# Shaping a minibinder for a bacterial 8-oxo-dGTP diphosphatase

The target is a bacterial 8-oxo-dGTP diphosphatase, an enzyme that breaks down an oxidized nucleotide. Its site combines strands and helices bearing acidic and nonpolar side chains with several loops.

Target sequence: MKKKIDVVAAIIKKDDKYFCARRPLGKSAGGKWEFPGGKVDPGETREQALVREIEEEFESKIKVNDYIITTRQELEDRVLELHSYTCELISGDLVLKEHMDSKWLTRDELKSLDWATLDIEVIEKIVENNI

Starting binder, 63 residues: RSDRYDNDDYDENDEERAEEIERALREGNFPEYQYRLLQRFLRELRRKIARQRAREARARRAA

In silico complex, binder last:
Amino acid sequence: MKKKIDVVAAIIKKDDKYFCARRPLGKSAGGKWEFPGGKVDPGETREQALVREIEEEFESKIKVNDYIITTRQELEDRVLELHSYTCELISGDLVLKEHMDSKWLTRDELKSLDWATLDIEVIEKIVENNI
Amino acid sequence: RSDRYDNDDYDENDEERAEEIERALREGNFPEYQYRLLQRFLRELRRKIARQRAREARARRAA
Repeated sequence: MKKKIDVVAAIIKKDDKYFCARRPLGKSAGGKWEFPGGKVDPGETREQALVREIEEEFESKIKVNDYIITTRQELEDRVLELHSYTCELISGDLVLKEHMDSKWLTRDELKSLDWATLDIEVIEKIVENNI
Repeated sequence: RSDRYDNDDYDENDEERAEEIERALREGNFPEYQYRLLQRFLRELRRKIARQRAREARARRAA
């Protein structure tokens, strides 16, 4: 039985656009696009992990709103479970500390990016449900 | 903090990743902040690789 790793993603919405971030080169899935976030640490809730990760990665504060979907990717030694939530930007300028690039895209523009595997179903859900 | 894919343990692919970053730094044309990010990641990765090589060397001597 493979180890399950809980990961969270923030779908940050503003003015009918979605904040998309590009993974750094040299990391797994480097250069592909993702919704930012990271692993849930021991003792954290998913909301706490999201707030911490956005502060660390973008020097910004978010409010976590609604759960969207959990997507899964099986790797050789583990299963990643990505729990995605809509979020609101409260303060900060989303300064890139760990990502190579970012874009604010409308819902109709989301499918134009080369998304990481885990994020593909998130995009589909956003489009299908007009999230 | 921790990236969705990162494993805390040494990954044999880390050397390939370092080579990829080195190639990007030589051949790429990036804004300055992206160069700084790549250089930082390369330094971090090189330290991780060096620690693993040191552990392996100690293990071989102990055998």

Every structure and every shift in binding here comes from computation, with nothing measured.

The binder's N-terminal loop places Arg4 by the target's Glu34 and Asp119. Its first helix meets the target loop around Gly26, and its second reaches both that loop and the stretch from Leu96 to Met100. Each trial alters the working design, meaning the best so far, and is judged against it.

## The second helix and the target's Glu98 loop

Trial 1. Which word fits the binding of the E20D, L37Q variant: stronger or weaker?

Result: Weaker, by prediction. Binder Leu37 rests against target Glu98, while binder Glu20 only grazes target Gly26. The variant cannot be placed reliably, so its contacts offer no explanation.

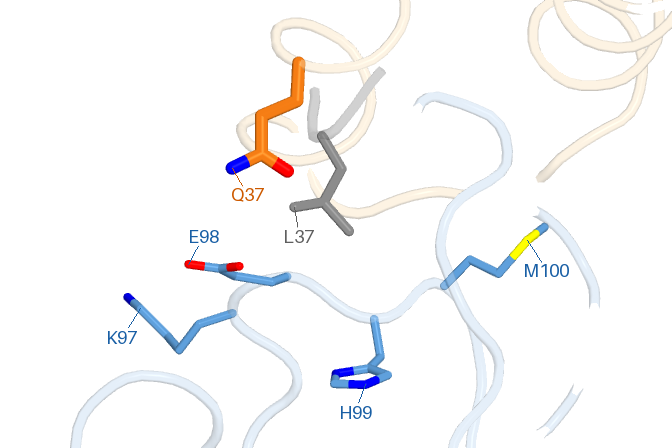
L37Q, with the old side chain gray, the new one orange, and target Lys97, Glu98, His99 and Met100 blue. Throughout, dashed lines are the polar contacts of just the one model drawn; only those that persist from model to model count as bonds in the text.

Trial 2. How does binding shift, if at all, with E12P and L37N?

Result: It is predicted to shift sharply upward, and both changes are kept. Binder Asn37 trades leucine's packing on target Glu98 for a hydrogen bond to the target's Lys97 backbone, a natural partner for a short amide. Binder position 12 makes no lasting contact either way, but proline may stiffen its loop, so the credit cannot be divided.

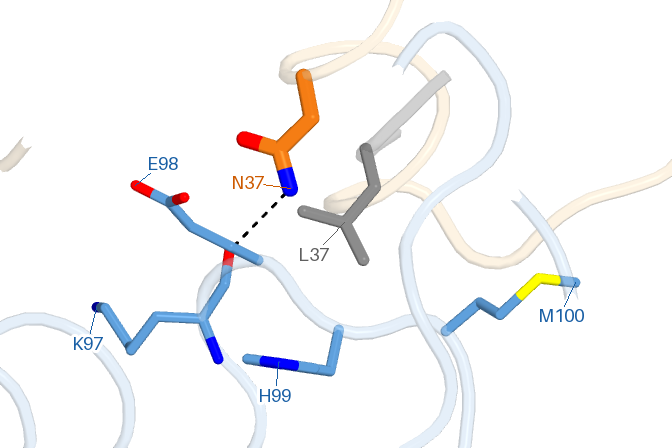
L37N beside target Lys97, Glu98, His99 and Met100.

## Around the target's Gly26 and Lys27

Trial 3. Do S2P and D6E improve recognition of the target?

Result: No, predicted recognition worsens greatly. Binder Ser2 shares a backbone hydrogen bond with target Lys39, which proline loses, perhaps because it lacks an amide hydrogen. Binder Glu6 retains aspartate's salt bridge to target Lys27 and backbone bond to Lys39.

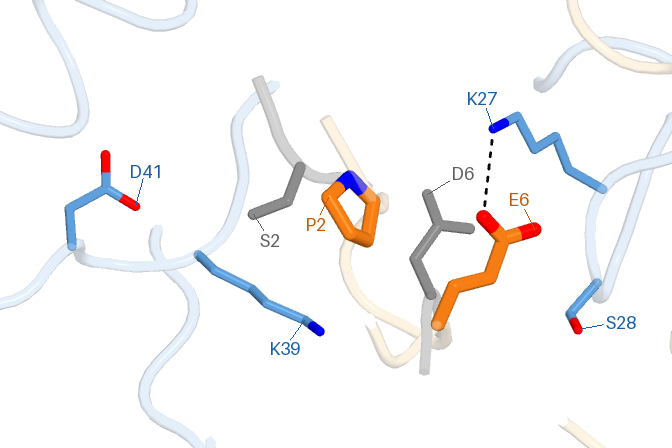
D6E and S2P with target Lys27, Ser28, Lys39 and Asp41.

Trial 4. Do R17D and N37L favour binding or disfavour it?

Result: They strongly disfavour it in the model, which finds no dependable pose. The changes remove binder Arg17, which touches target Gly26 and hydrogen-bonds to Ser28, and the amide that bonds to target Lys97. Either loss could matter.

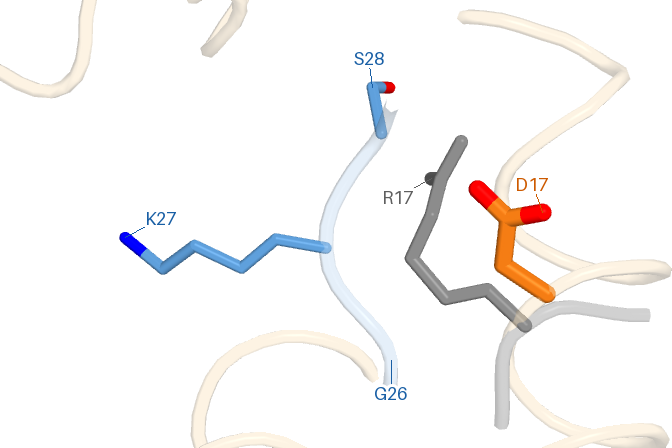
R17D near target Gly26, Lys27 and Ser28.

Trial 5. Is the D6E, D11Q variant a weaker or stronger partner?

Result: Much weaker, the prediction says, and its placement is uncertain. Binder Asp6 pairs with target Lys27, whereas binder Asp11 has no stable partner on the target. Any role for Asp11 may lie in shaping its own loop.

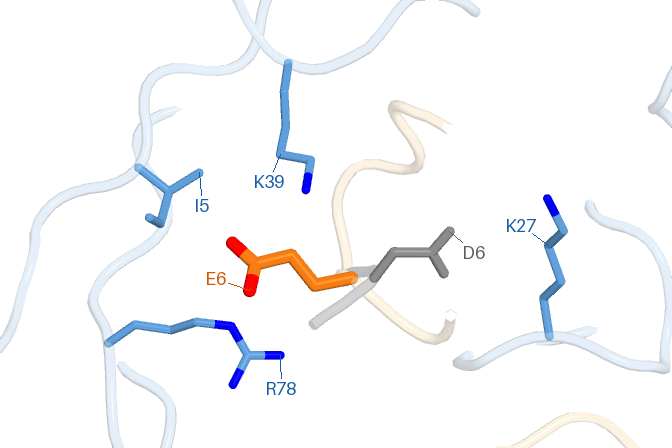
D6E among target Ile5, Lys27, Lys39 and Arg78.

Trial 6. Do D11Q and I21A reduce binding?

Result: Yes, computed binding falls steeply, leaving no trustworthy pose. Binder Ile21 covers target Gly26, and alanine may be too short to do so, though D11Q could equally be responsible.

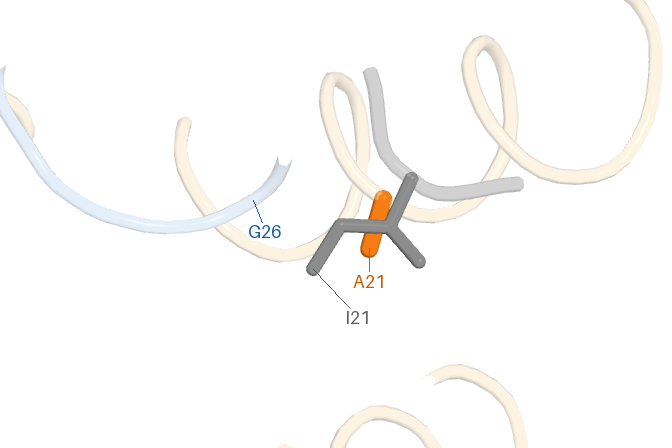
I21A by target Gly26, with the variant laid onto the earlier design's pose.

Trial 7. Stronger or weaker: which describes binding with D11Q and R17D?

Result: Far weaker, as modelled, with no settled placement. Aspartate probably cannot reach target Gly26 and Ser28 as binder Arg17 does. Both changes have appeared in other losing pairs, but neither is tested alone.

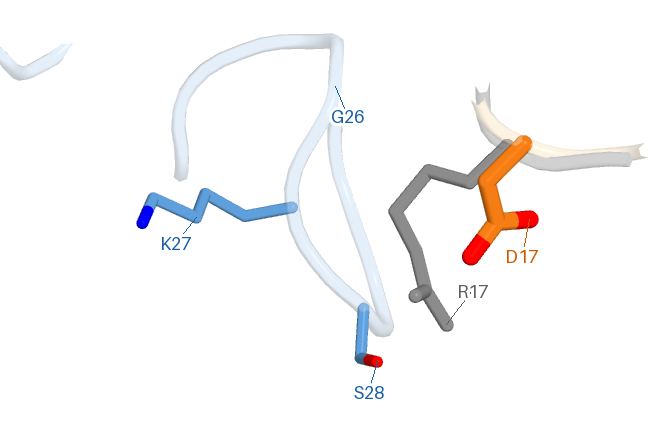
R17D by target Gly26, Lys27 and Ser28, with the variant overlaid on the earlier design's pose.

Trial 8. Which way, if any, does binding move with D6E and L38T?

Result: Predicted binding moves far downward, and no convincing pose emerges. Binder Leu38 lies against target Leu25, a nonpolar contact that the smaller, more polar threonine may serve poorly. The longer acid facing target Lys27 may also contribute.

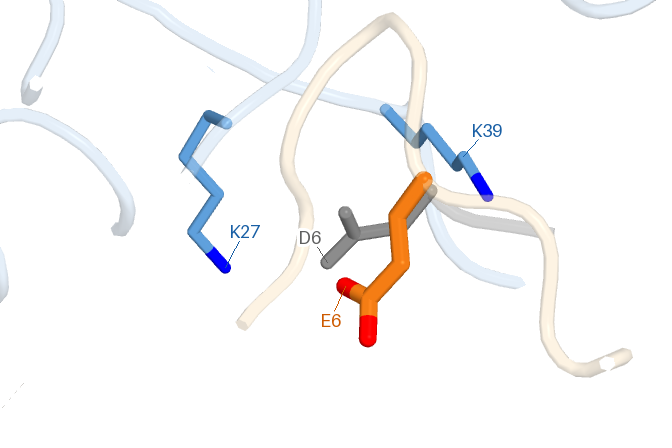
D6E with target Lys27 and Lys39.

Trial 9. Do N7S and F41N confer better recognition?

Result: Yes, predicted recognition improves, and both join the working design. Binder Phe41 leans on target Pro24 and Lys27; Asn41 instead hydrogen-bonds to the target's Leu25 backbone, which may suit an exposed loop better. Binder Ser7 largely gives up asparagine's contacts with target Asp77 and Arg78, so these seem dispensable.

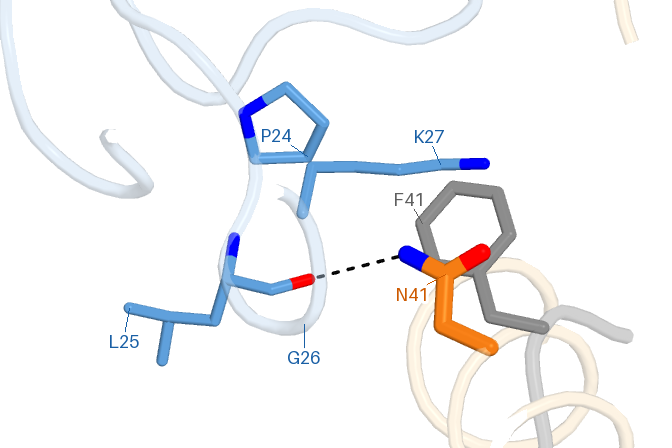
F41N along target Pro24, Leu25, Gly26 and Lys27.

## The N-terminal loop and its supporting helices

Trial 10. Is binding favoured or disfavoured by R4K and L38M?

Result: Favoured, according to the model, and both are carried forward. Binder Lys4 keeps arginine's salt bridge to target Glu34 and bond to the Phe35 backbone, loses the Asp119 bridge, and gains packing on Gly37 and Gly38. The slimmer cation may fit these strands better, though binder Met38, touching target Leu25 as leucine did, could share the credit.

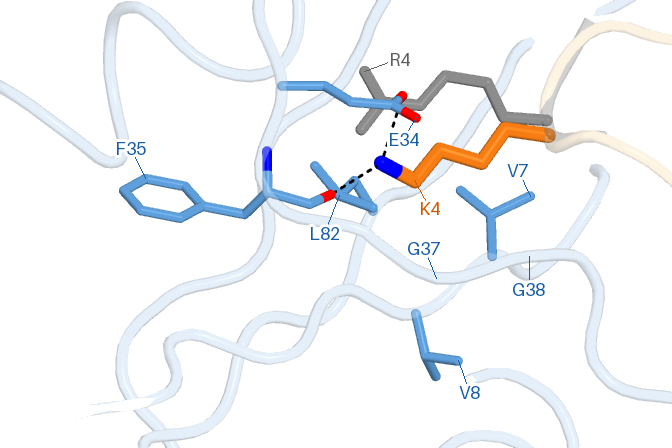
R4K among target Val7, Glu34, Phe35, Gly37, Gly38 and Leu82.

Trial 11. Do D6E and R17D make a stronger or weaker partner?

Result: A far weaker one is predicted. Binder Glu6 preserves the links to target Lys27 and Lys39, but Asp17 loses arginine's hold on target Gly26 and Ser28 and merely brushes Lys27. That points toward position 17 without proving it.

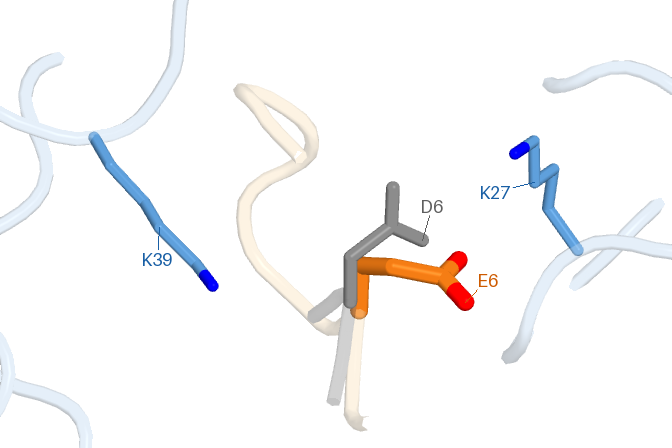
D6E beside target Lys27 and Lys39.

Trial 12. Do R1S and N37L lower binding?

Result: Yes, they lower predicted binding. Binder Ser1 loses arginine's salt bridge to target Asp41, although it also ends a like-charge encounter with Arg52. Binder Leu37 returns to target Glu98, giving up the bond to Lys97.

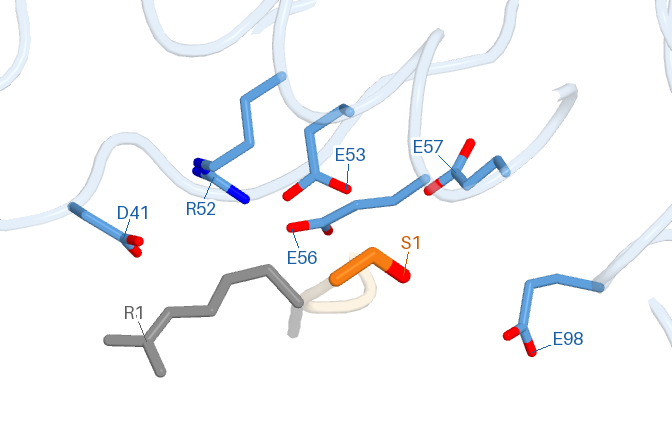
R1S near target Asp41, Arg52, Glu53 and Glu56.

Trial 13. With D3E and Q34E, is the word for binding stronger or weaker?

Result: Weaker by a wide computed margin, with no reliable pose. Binder Asp3 pairs with target Arg23, and binder Gln34 bonds to the target's Met100 backbone. A longer acid might misalign the first contact, and a carboxylate cannot donate a hydrogen bond as an amide can.

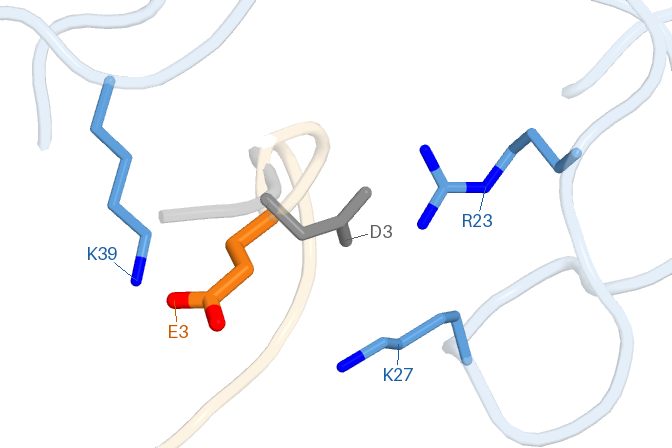
D3E with target Arg23, Lys27 and Lys39.

Trial 14. Can you say how binding shifts, if at all, with D6E and N37L?

Result: It shifts downward in the prediction. Binder Glu6 swaps the salt bridge with target Lys27 for packing there and hydrogen bonds to Ser28. Binder Leu37 again forfeits the bond to target Lys97, adding to the case for asparagine.

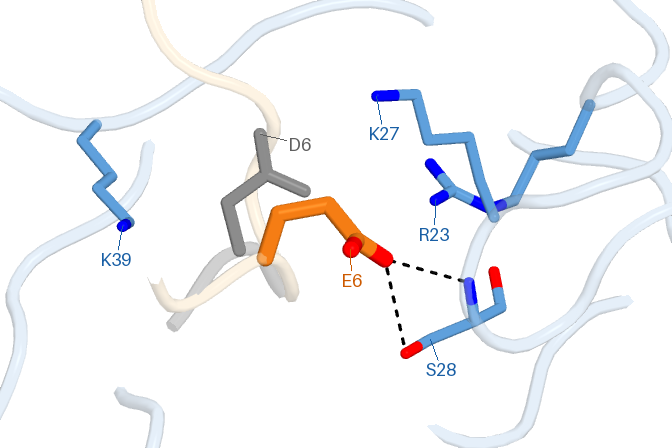
D6E among target Arg23, Lys27, Ser28 and Lys39.

Trial 15. Do D6E and D11Q improve recognition in the current working design?

Result: No, modelled recognition is much worse, and the binder shifts position. Its residue 6 now forms a salt bridge with target Lys39 instead of Lys27. Binder Gln11 settles on target Gly26, whereas aspartate only skimmed Ser28, and binder Arg17 loses its packing on both.

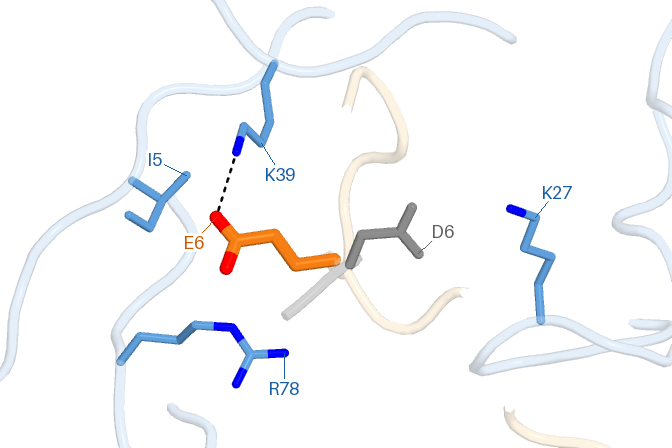
D6E near target Ile5, Lys27, Lys39 and Arg78.

Trial 16. Do D6Y and R17M work for binding or against it?

Result: Heavily against it, by prediction, and the pose is unresolved. Tyrosine lacks the charge that binder Asp6 offers target Lys27, and methionine lacks the polar tip of binder Arg17, which bonds to target Ser28. Both are plausible costs.

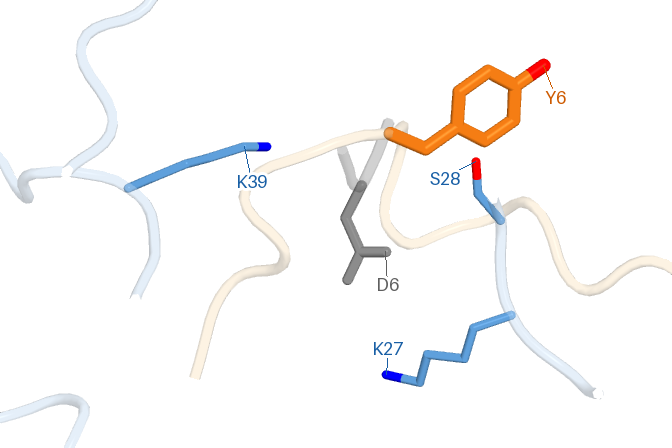
D6Y with target Lys27, Ser28 and Lys39.

Trial 17. Is the R1S, D6E variant a weaker or stronger partner?

Result: Apparently neither; predicted binding is about equal, so the working design stands. Binder positions 1 and 6 lose their salt bridges to target Asp41 and Lys27. Perhaps in compensation, binder Ser1 and Ser2 bond to target Glu53, and binder Glu44 pairs with Lys27.

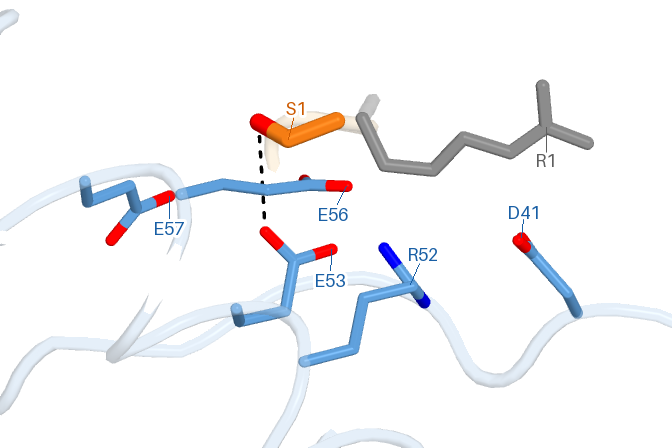
R1S beside target Asp41, Arg52, Glu53 and Glu56.

Trial 18. Do D6Y and S7A reduce binding?

Result: Yes, a large reduction is predicted, with no clear placement. Binder Ser7 scarcely reaches target Asp77 and Arg78, so suspicion falls on replacing binder Asp6, the partner of target Lys27, with a bulky neutral ring.

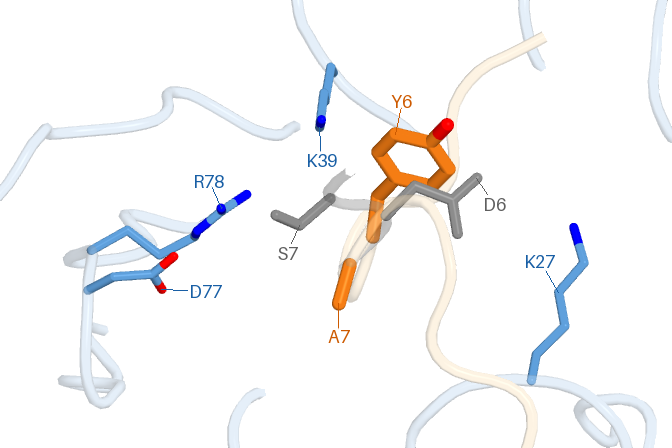
D6Y and S7A with target Lys27, Lys39, Asp77 and Arg78.

## The whole interface

The best design comes from trial 10 and carries R4K, N7S, E12P, L37N, L38M and F41N. It is predicted to bind far better than the start, with a confidently modelled interface.

Final sequence: RSDKYDSDDYDPNDEERAEEIERALREGNFPEYQYRNMQRNLRELRRKIARQRAREARARRAA

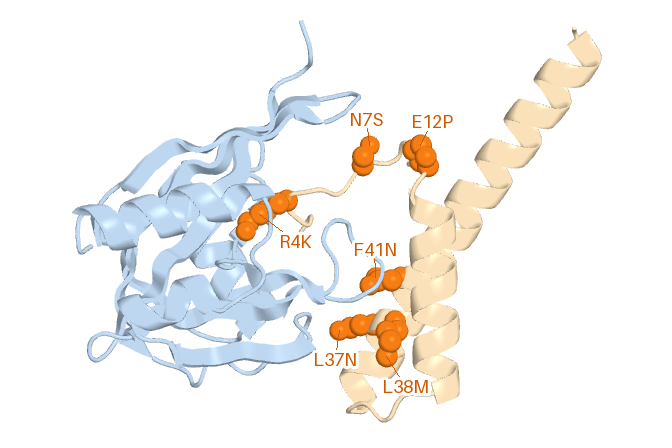
The final complex, with the target pale blue, the binder pale orange, and side chains that differ from the start as orange spheres.

What does this target want? In the binder's N-terminal loop, the predictions favour lysine at position 4, reaching target Glu34 and the Phe35 backbone. Short acids at binder positions 3 and 6 meet target Arg23 and Lys27, while the aromatic Tyr5, never varied, lies against target Leu80 and Leu118.

In the helices, they favour the long, polar Arg17 against target Gly26 and Ser28, and nonpolar Ile21 and Met38 against target Leu25. Amides at binder positions 34, 37 and 41 bond to the target backbone at Met100, Lys97 and Leu25, respectively, and binder Arg40 pairs with target Glu98.

Because the changes come in pairs, what to avoid is an inference. The predictions argue against replacing binder Arg17, restoring leucine at 37, or placing proline at 2, tyrosine at 6 or glutamine at 11. Glutamate at 6 is tolerated in one pairing but never accompanies a gain, so aspartate remains the favoured choice.